# Mutations in an antibody Fv against UPF0235 protein CL505_02735

The target was UPF0235 protein CL505_02735 from Actinomycetota, or possibly one domain of it.

Target sequence: MPPPEPFRFPVRIRPRARSEHVGGTWGPDGVLLAAVQAPAVDGKANKAVLRALATALEISRRNLRIVGGERSRDKLVEVADPPVDMSERLGQLLSI

Starting Fv, numbered sequentially along each chain: VH: QVQLQQSGPRLVRPSQTLSLTCAISGDSITNDKRIWSWIRQSPSRGLEWLGRTFFIPGWKNDYAVSVKSRITVNPDTSRNQFTLQLNSVTPEDTALYYCARADYFNRAFDIWGQGTLVTVSS VL: QSALTQPASVSGSPGQSITISCTGTSSDFRDLENVSWYQQHPDKAPKVLLYEDSKRPSGVSSRFSGSKSGNTASLTISGLQAEDQADYHCSSISFKIAFVFGGGTKLTVL

Predicted complex (target, then binder):
């Protein structure tokens, strides 16, 4: 049985936020918002974002990676071995 | 080397549909790190972003408010190209039309087509 | 019309510095996002000079610099040269607007 295709989604980052939050949208294309307390310095925000996404999506951190925009507030995240309901999980976060 | 090659008619009559095609070489229309846009330029309005299509699992489209009721931008994955359709044109749609690629992350238009001057006239 | 206002023209002498402004005119552009600047010579497509407010692509001279504060962005050209004579366009995005260009500025080098 072949492995499932990776799932990719865009996310917009708010570093140095007062509290951690994953949910809601940014922009006309409705990109997921992720607010993290970590500063946007040397990948600290990136690590915090992946941790927050893993928690919110209920996915292992090991299956998440940033595949684009490492130095940008706009990032592309990839989920290896995504759950069958990946689109539904993301959709619930987008509607917050 | 990424290139955008435009094609389409240069003269369109009022009330008709303006249709242009942008063929992509050296990149893929399904590249989820890219945005594919149409932009036009006229002496009276300068550069005017019209709309875009891009693939971020599922196709997304956005259009400028000024043309939203008349515009469609369609990807064609089999031919690796995207099109502009602008309905119900008037002489005010006379302009130099560009297709352009933007990087999704920095939002800069780094690759432009050669431009197609379209005249809307009787 | 345009949500971004630029001066219609600016001029300078060789060797001088000039600055071109780009100002948001609506609530959607109170804090400009992802500002880019483009240089356009006659009969040519625009060429990106700056992106993400102040970053330069490879091959763009360090004579071009950018800044942004609130609803206003600036392009500064130092050591002005004859080949800098061109039109200059800013662009930005917002929550509601995917892309918008400023009205453009014609730079004349005297």
């Amino acid at each position: 049985m072949p492995p499932p295709e990776p799932f990719r989604f865009p996310v917009r980052i708010r570093p140095r936020a007062r509290s951690e939050h994953v949910g809601g949208t940014w922009g006309p294309d409705g990109v997921l918002l992720a607010a993290v307390q970590a500063p946007a310095v040397d990948g600290k925000a990136n690590k915090a974002v992946l941790r927050a996404l893993a928690t919110a999506l209920e996915i292992s951190r090991r299956n998440l990676r940033i595949v684009g925009g490492e130095r940008s507030r706009d990032k592309l995240v990839e989920v290896a071995d995504p759950p069958v309901d990946m689109s539904e999980r993301l959709g619930q976060l987008l509607s917050i | 080397q990424v290139q955008l090659q435009q094609s389409g008619p240069r003269l369109v009559r009022p009330s008709q549909t303006l249709s242009l095609t942008c063929a992509i070489s050296g990149d893929s229309i399904t590249n989820d790190k890219r945005i594919w846009s149409w932009i036009r330029q006229s002496p009276s309005r300068g550069l005017e972003w019209l709309g875009r299509t891009f693939f971020i699992p599922g196709w997304k489209n956005d259009y400028a408010v000024s043309v939203k009721s008349r515009i469609t931008v369609n990807p064609d994955t089999s031919r690796n190209q995207f099109t502009l359709q602008l309905n119900s044109v008037t002489p005010e749609d006379t302009a130099l039309y560009y297709c352009a690629r933007a990087d999704y992350f920095n939002r800069a238009f780094d690759i432009w087509g050669q431009g197609t001057l379209v005249t809307v006239s009787s | 019309q345009s949500a971004l206002t630029q001066p219609a023209s600016v001029s300078g002498s060789p060797g001088q510095s000039i600055t071109i402004s780009c100002t948001g005119t609506s609530s959607d552009f109170r804090d400009l996002e992802n500002v880019s600047w483009y240089q356009q010579h006659p009969d040519k497509a625009p060429k990106v000079l700056l992106y993400e407010d102040s970053k330069r692509p490879s091959g763009v001279s360090s004579r071009f610099s950018g800044s942004k504060s609130g609803n206003t962005a600036s392009l500064t050209i130092s050591g002005l040269q004859a080949e800098d004579q061109a039109d200059y366009h800013c662009s930005s995005i917002s929550f509601k607007i995917a892309f918008v260009f400023g009205g453009g500025t014609k730079l004349t080098v005297l």

All structures and changes in binding described here were predicted, not measured.

## Design 1: heavy K33Y

The heavy K33Y substitution greatly reduced predicted affinity for the target. In the starting Fv, which served as the first template, this CDR-H1 lysine donated a hydrogen bond to the backbone of target V67, in a strand. With tyrosine there, the complex could not be modelled reliably.

Lysine carries a small charged group on a flexible arm, a good shape for reaching an exposed backbone carbonyl. A rigid aromatic ring probably could not put its hydroxyl in the same spot. The template kept K33.

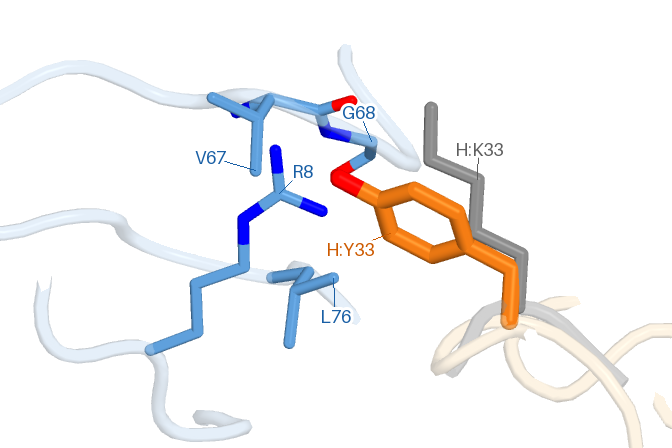
Heavy K33Y laid onto the template's pose, with the old side chain in gray, the new one in orange and target R8, V67, G68 and L76 in blue. In every panel, a dashed line is a polar contact in that particular model; a bond that most other predictions lack is treated as absent in the text.

## Design 2: heavy F105L

The heavy F105L variant was predicted to bind much less strongly than the template. This CDR-H3 phenylalanine lay against target G68, G69, D74, K75 and L76, while a backbone hydrogen bond tied it to target S72. The leucine variant had no dependable binding position.

Glycines leave the backbone exposed, and a flat ring can lie close against such a surface. Leucine is also hydrophobic, but it is smaller and branched, so the result suggested that shape mattered here. The mutation was dropped.

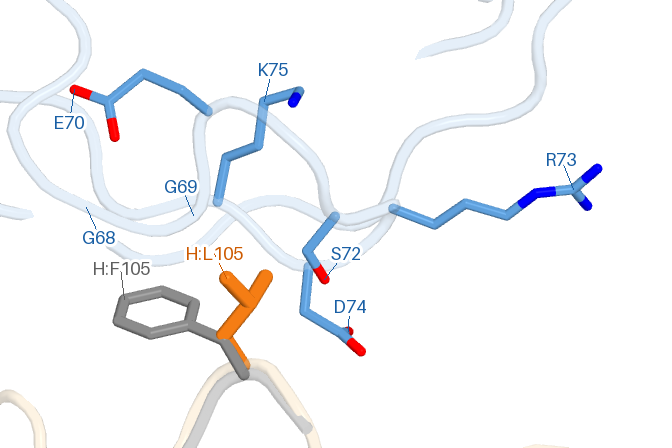
Heavy F105L laid onto the template's pose, beside target G68, G69, S72, D74 and K75.

## Design 3: heavy K33E and light S94Y

For predicted binding, heavy K33E together with light S94Y was very harmful. Heavy K33 had supplied the hydrogen bond to target V67, whereas light S94 in CDR-L3 had only grazed target W26, G27 and P28. The variant's placement was too uncertain to show new contacts.

A charged glutamate cannot donate a hydrogen bond to a carbonyl, which made heavy K33E a reasonable suspect. The bulkier tyrosine might also have interfered, and the two effects could not be separated. Neither mutation was kept.

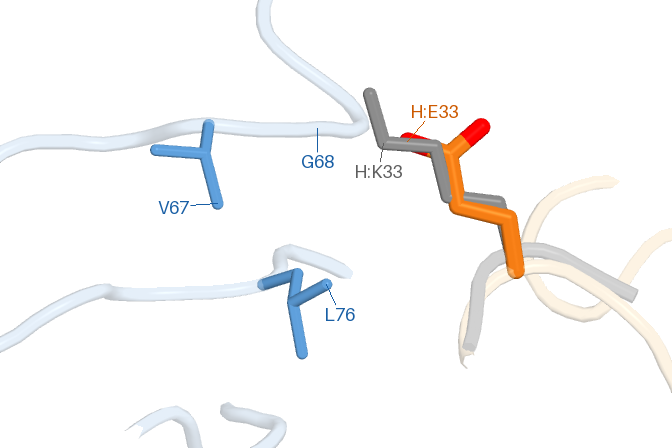
Heavy K33E near target V67, G68 and L76.

## Design 4: heavy D32G and light F95L

The variant with heavy D32G and light F95L was modelled as a severely impaired binder. In the template, heavy D32 in CDR-H1 formed a salt bridge with target R8, and light F95 in CDR-L3 rested against target W26. No convincing complex emerged for the variant.

Glycine removed the charge and may have loosened the loop, while leucine took away an aromatic partner for the tryptophan. Either change, or both, could have caused the loss. The template stayed as it was.

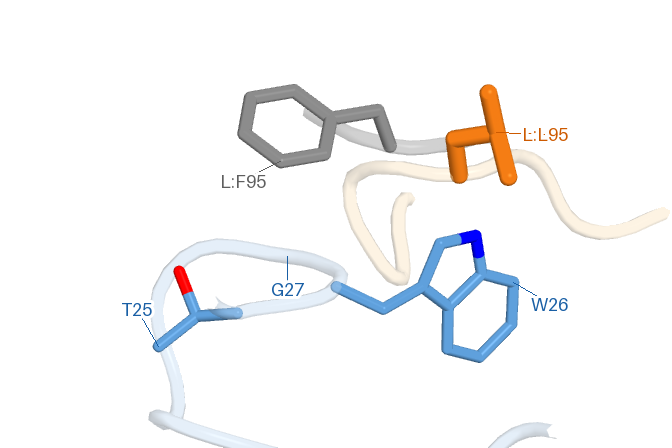
Light F95L beside target T25, W26 and G27.

## Design 5: heavy K33R

The heavy K33R change was computed to be strongly destabilizing for binding. Where lysine had reached the backbone of target V67, arginine gave no trustworthy arrangement to inspect.

Arginine preserves both the positive charge and the ability to donate hydrogen bonds, so those properties alone seemed insufficient. Taken with the tyrosine and glutamate variants, this pointed to a site suited to lysine's particular reach and compact tip. Heavy K33 was retained.

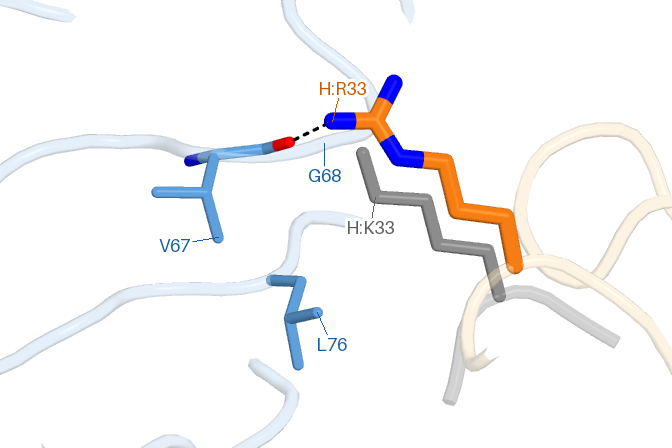
Heavy K33R with target V67, G68 and L76.

## Design 6: light N34S

The verdict on light N34S was sharply reduced predicted binding. This CDR-L1 asparagine had made only glancing contact with target R12 and D74, yet the serine variant could not be placed on the target with any certainty.

The contacts did not explain so large an effect. Serine is shorter and lacks the amide, which may have helped organize nearby polar groups or the loop itself. The template kept N34.

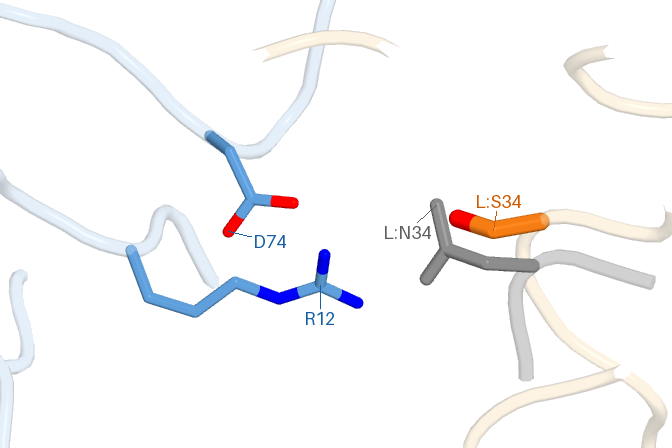
Light N34S near target R12 and D74.

## Design 7: light F95K

The light F95K substitution greatly enhanced predicted affinity. Phenylalanine had leaned on target W26, and lysine did the same. Elsewhere, heavy R107 came close to target R12, a pairing of like charges that would normally be unfavorable.

These contacts offered no clear reason for the gain. Lysine can lay its methylene groups along a tryptophan and bring its charge near the ring, which neither phenylalanine nor leucine can fully imitate, but that explanation remained a guess. Light F95K was carried into the new template.

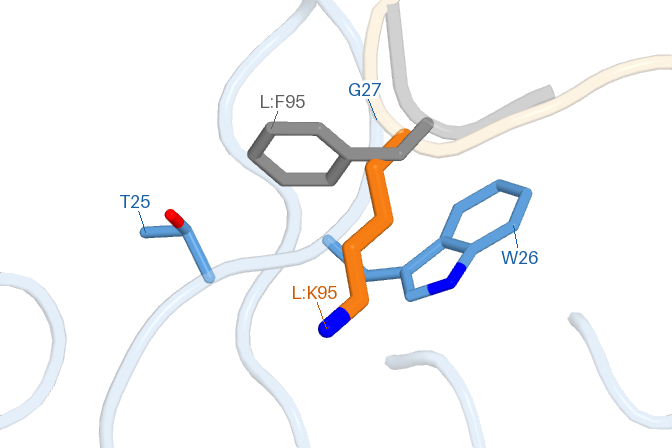
Light F95K beside target T25, W26 and G27.

## Design 8: heavy R107K and light K55W

With heavy R107K and light K55W, the Fv was predicted to bind more strongly than the template. At heavy 107 in CDR-H3, lysine kept the salt bridge to target D74 without arginine's close approach to target R12. At light 55 in CDR-L2, a hydrogen bond to the backbone of target R71 gave way to tryptophan packing against that residue. Light K95 lost its contact with target W26 in this model.

Reduced repulsion and a broad ring against an arginine were both plausible benefits, but this design could not tell them apart. Both mutations entered the template.

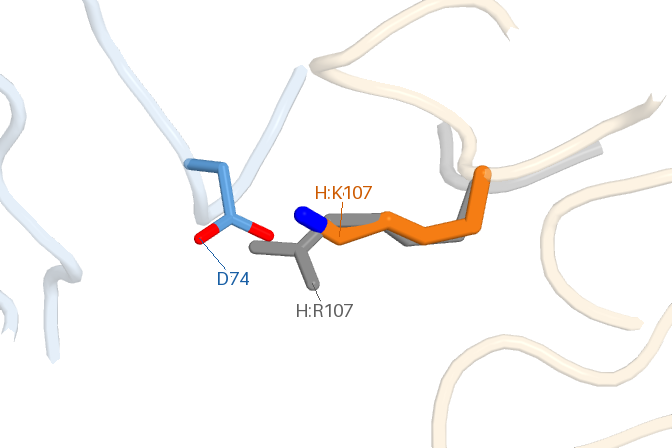
Heavy R107K with target D74.

## Design 9: heavy F105N

For modelled binding, heavy F105N was highly damaging. It removed the ring that had covered target G68, G69 and D74 through L76, and the variant settled into no reliable pose.

Asparagine has a planar end group, but it is small and polar, and burying it without hydrogen bond partners is costly. Like leucine, it probably could not cover the patch as phenylalanine had. The mutation was not kept.

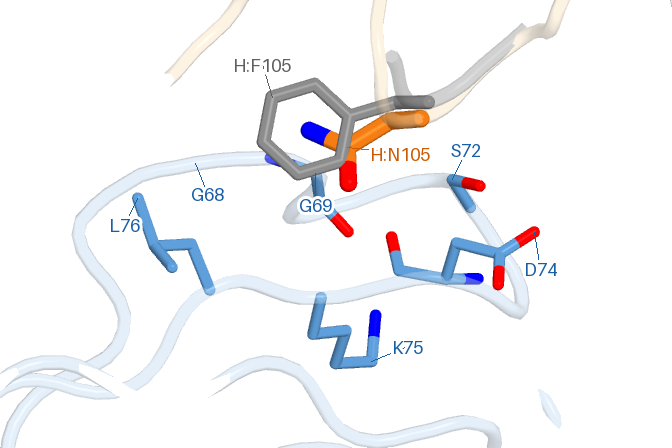
Heavy F105N laid onto the template's pose, with target G68, G69, S72, D74, K75 and L76.

## Design 10: heavy P57M

The heavy P57M variant came out of the prediction as an improved binder. Proline at this CDR-H2 position had touched target R8. Methionine instead packed against target F9 and P10, further along the strand, and reached target L90 in a helix.

A long, flexible, nonpolar side chain suits such a hydrophobic cluster, and burying that surface was the likely benefit. Removing proline might also have let the loop adjust. Heavy P57M joined the template.

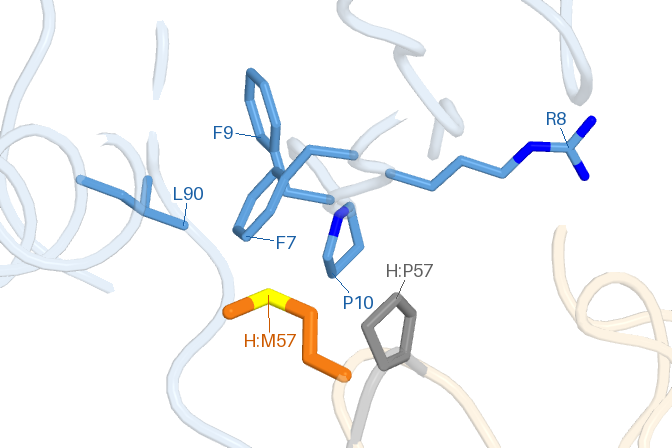
Heavy P57M among target F7, R8, F9, P10 and L90.

## Design 11: heavy K107R

The heavy K107R change was computed to be roughly neutral for binding. Both residues formed the salt bridge with target D74, and restoring arginine brought back the close approach to target R12.

That proximity apparently cost little. Because this reversed half of design 8, it suggested that light K55W had contributed more of the earlier gain, although the template had since acquired heavy M57. Lysine stayed at heavy 107.

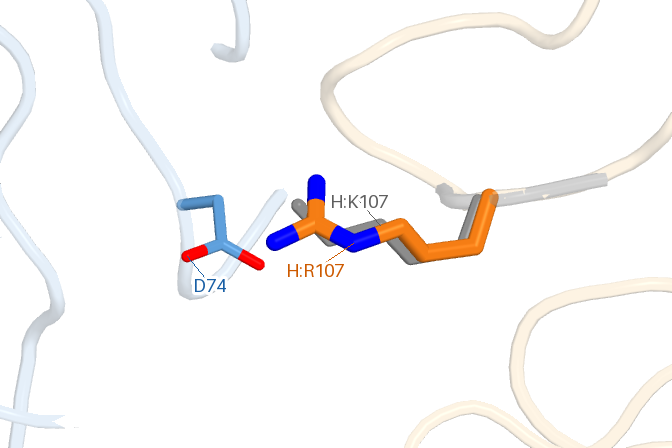
Heavy K107R with target D74.

## Design 12: heavy F105E

The prediction for heavy F105E was greatly reduced binding. Glutamate kept the backbone hydrogen bond to target S72, still touched target G69 and added a hydrogen bond to that glycine's backbone. However, the packing against target G68, D74, K75 and L76 disappeared. Elsewhere, heavy M57 picked up target F7.

The new contacts evidently did not make up for the ring, and a negative charge near target D74 may have added a penalty. As with leucine and asparagine, the simplest reading was that this patch needed broad, flat coverage. Heavy F105 remained.

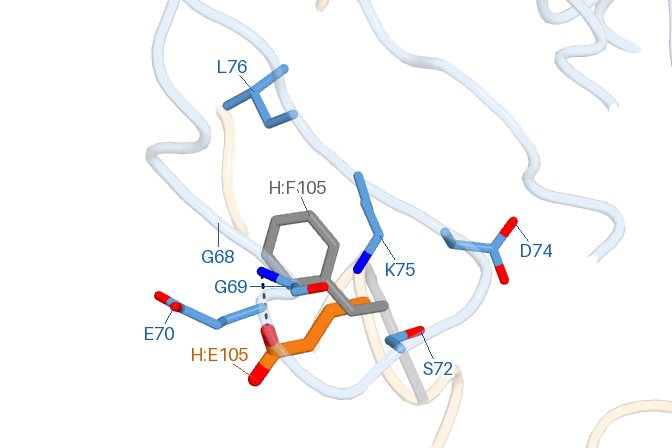
Heavy F105E beside target G68, G69, S72, D74, K75 and L76.

## Design 13: light N34Q

The light N34Q substitution left predicted affinity about the same. In this template, light N34 formed a hydrogen bond with target R12, and glutamine preserved it. A hydrogen bond between light E52 and target S72 was lost without an evident net cost.

Set beside the serine result, this suggested that the amide mattered more than its exact reach, though the two were tried on different templates. The mutation was not carried forward.

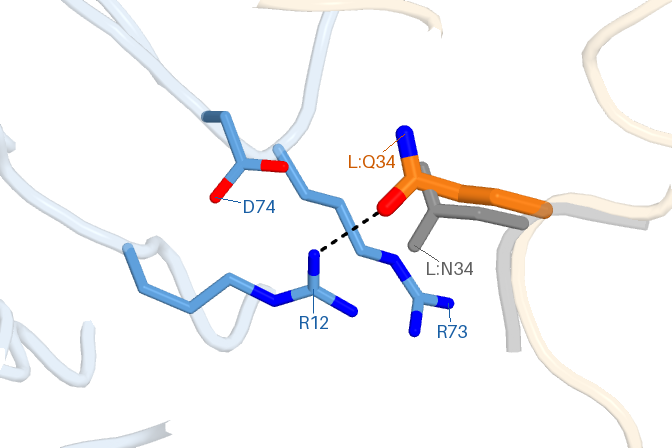
Light N34Q near target R12, R73 and D74.

## Design 14: heavy F54K and heavy M57Y

The variant combining heavy F54K and heavy M57Y was expected to bind less strongly than the template. In CDR-H2, heavy F54 had packed against target D29, and lysine turned that contact into a salt bridge. Tyrosine at heavy 57 kept target P10 and L90 but exchanged target F9 for F7. Heavy Y104 gained contact with target D74, heavy D62 no longer sat near the like charge of target D29, and light E52 lost its hydrogen bond to target S72.

Several of these changes looked favorable, so the contacts did not readily account for the decline. An exposed salt bridge often gains little once both charges shed water, and tyrosine may have fitted less well than methionine. Neither mutation could be blamed alone, and both were dropped.

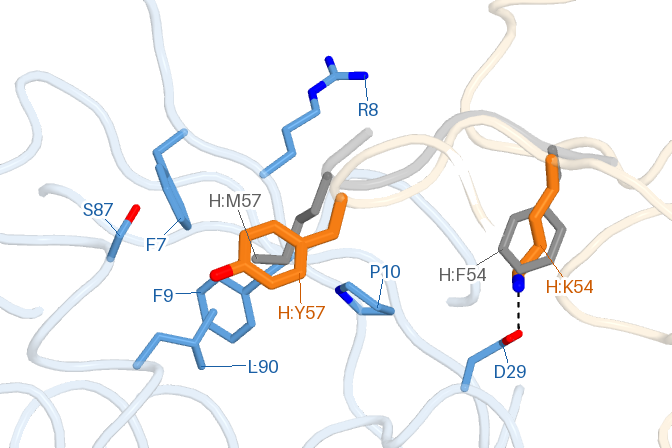
Heavy M57Y and heavy F54K with target F7, F9, P10, D29 and L90.

## Design 15: light S94W

For predicted binding, light S94W was essentially inconsequential. Serine had only brushed target W26, G27 and P28, and tryptophan found no lasting contact. Around it, heavy K60 gained packing against target D29, light K96 against target W26 and light I97 against target P28. Meanwhile, heavy Y104 lost target P10, light E33 lost its salt bridge to target R73, and light N34 lost its hydrogen bond to target R12.

The gains and losses appeared to cancel. Tolerance of a large ring here also hinted that heavy K33E had been the main problem in design 3, though the residue and template differed. The mutation was not kept.

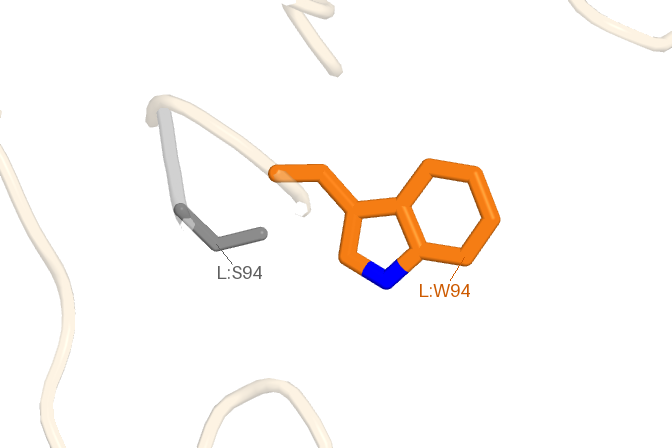
Light S94W, with the template laid onto the variant's pose and no target residue close enough to be drawn.

## The final design

The best design overall was design 10, which carried heavy P57M, heavy R107K, light K55W and light F95K. It was predicted to bind far better than the starting Fv, and its interface was modelled with confidence.

Final sequence: VH: QVQLQQSGPRLVRPSQTLSLTCAISGDSITNDKRIWSWIRQSPSRGLEWLGRTFFIMGWKNDYAVSVKSRITVNPDTSRNQFTLQLNSVTPEDTALYYCARADYFNKAFDIWGQGTLVTVSS VL: QSALTQPASVSGSPGQSITISCTGTSSDFRDLENVSWYQQHPDKAPKVLLYEDSWRPSGVSSRFSGSKSGNTASLTISGLQAEDQADYHCSSISKKIAFVFGGGTKLTVL

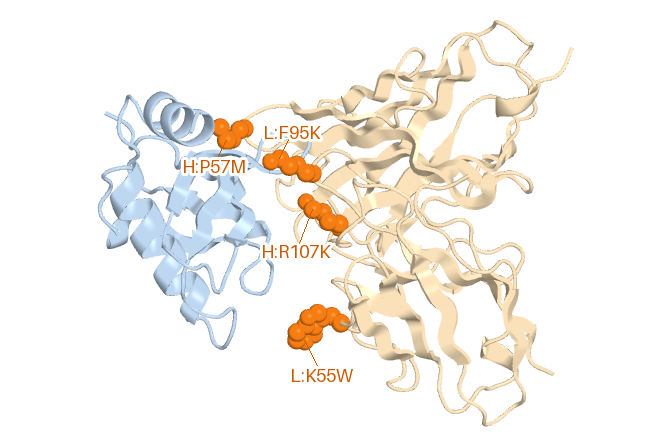
The whole final complex, with the target in pale blue, the binder in pale orange and the side chains that differ from the start as orange spheres.

## What this target wanted from a binder

The predictions most clearly favored phenylalanine at heavy 105, lying across target G68, G69 and D74 through L76, and lysine at heavy 33, reaching the backbone of target V67. They also favored a flexible hydrophobic residue at heavy 57 for target F9, P10 and L90, alongside heavy I56 and Y104 on P10. Lysine was preferred to phenylalanine at light 95, where it lay against target W26 in the final model. Tryptophan at light 55 probably helped, but was never tried alone.

Around these positions, the favored models matched the target's charges. Heavy D32 paired with target R8, light E33 with target R12 and R73, and heavy R52 with target D29. Either lysine or arginine at heavy 107 served target D74, and either asparagine or glutamine at light 34 served target R12.

The predictions argued against giving up the ring at heavy 105, replacing heavy K33 even with arginine, or shortening light 34 to serine. They also disfavored heavy D32G paired with light F95L, and heavy F54K paired with heavy M57Y. Extra bulk at light 94 brought no predicted benefit, and the designs that traded a ring's packing for a new hydrogen bond or salt bridge were predicted to bind less well.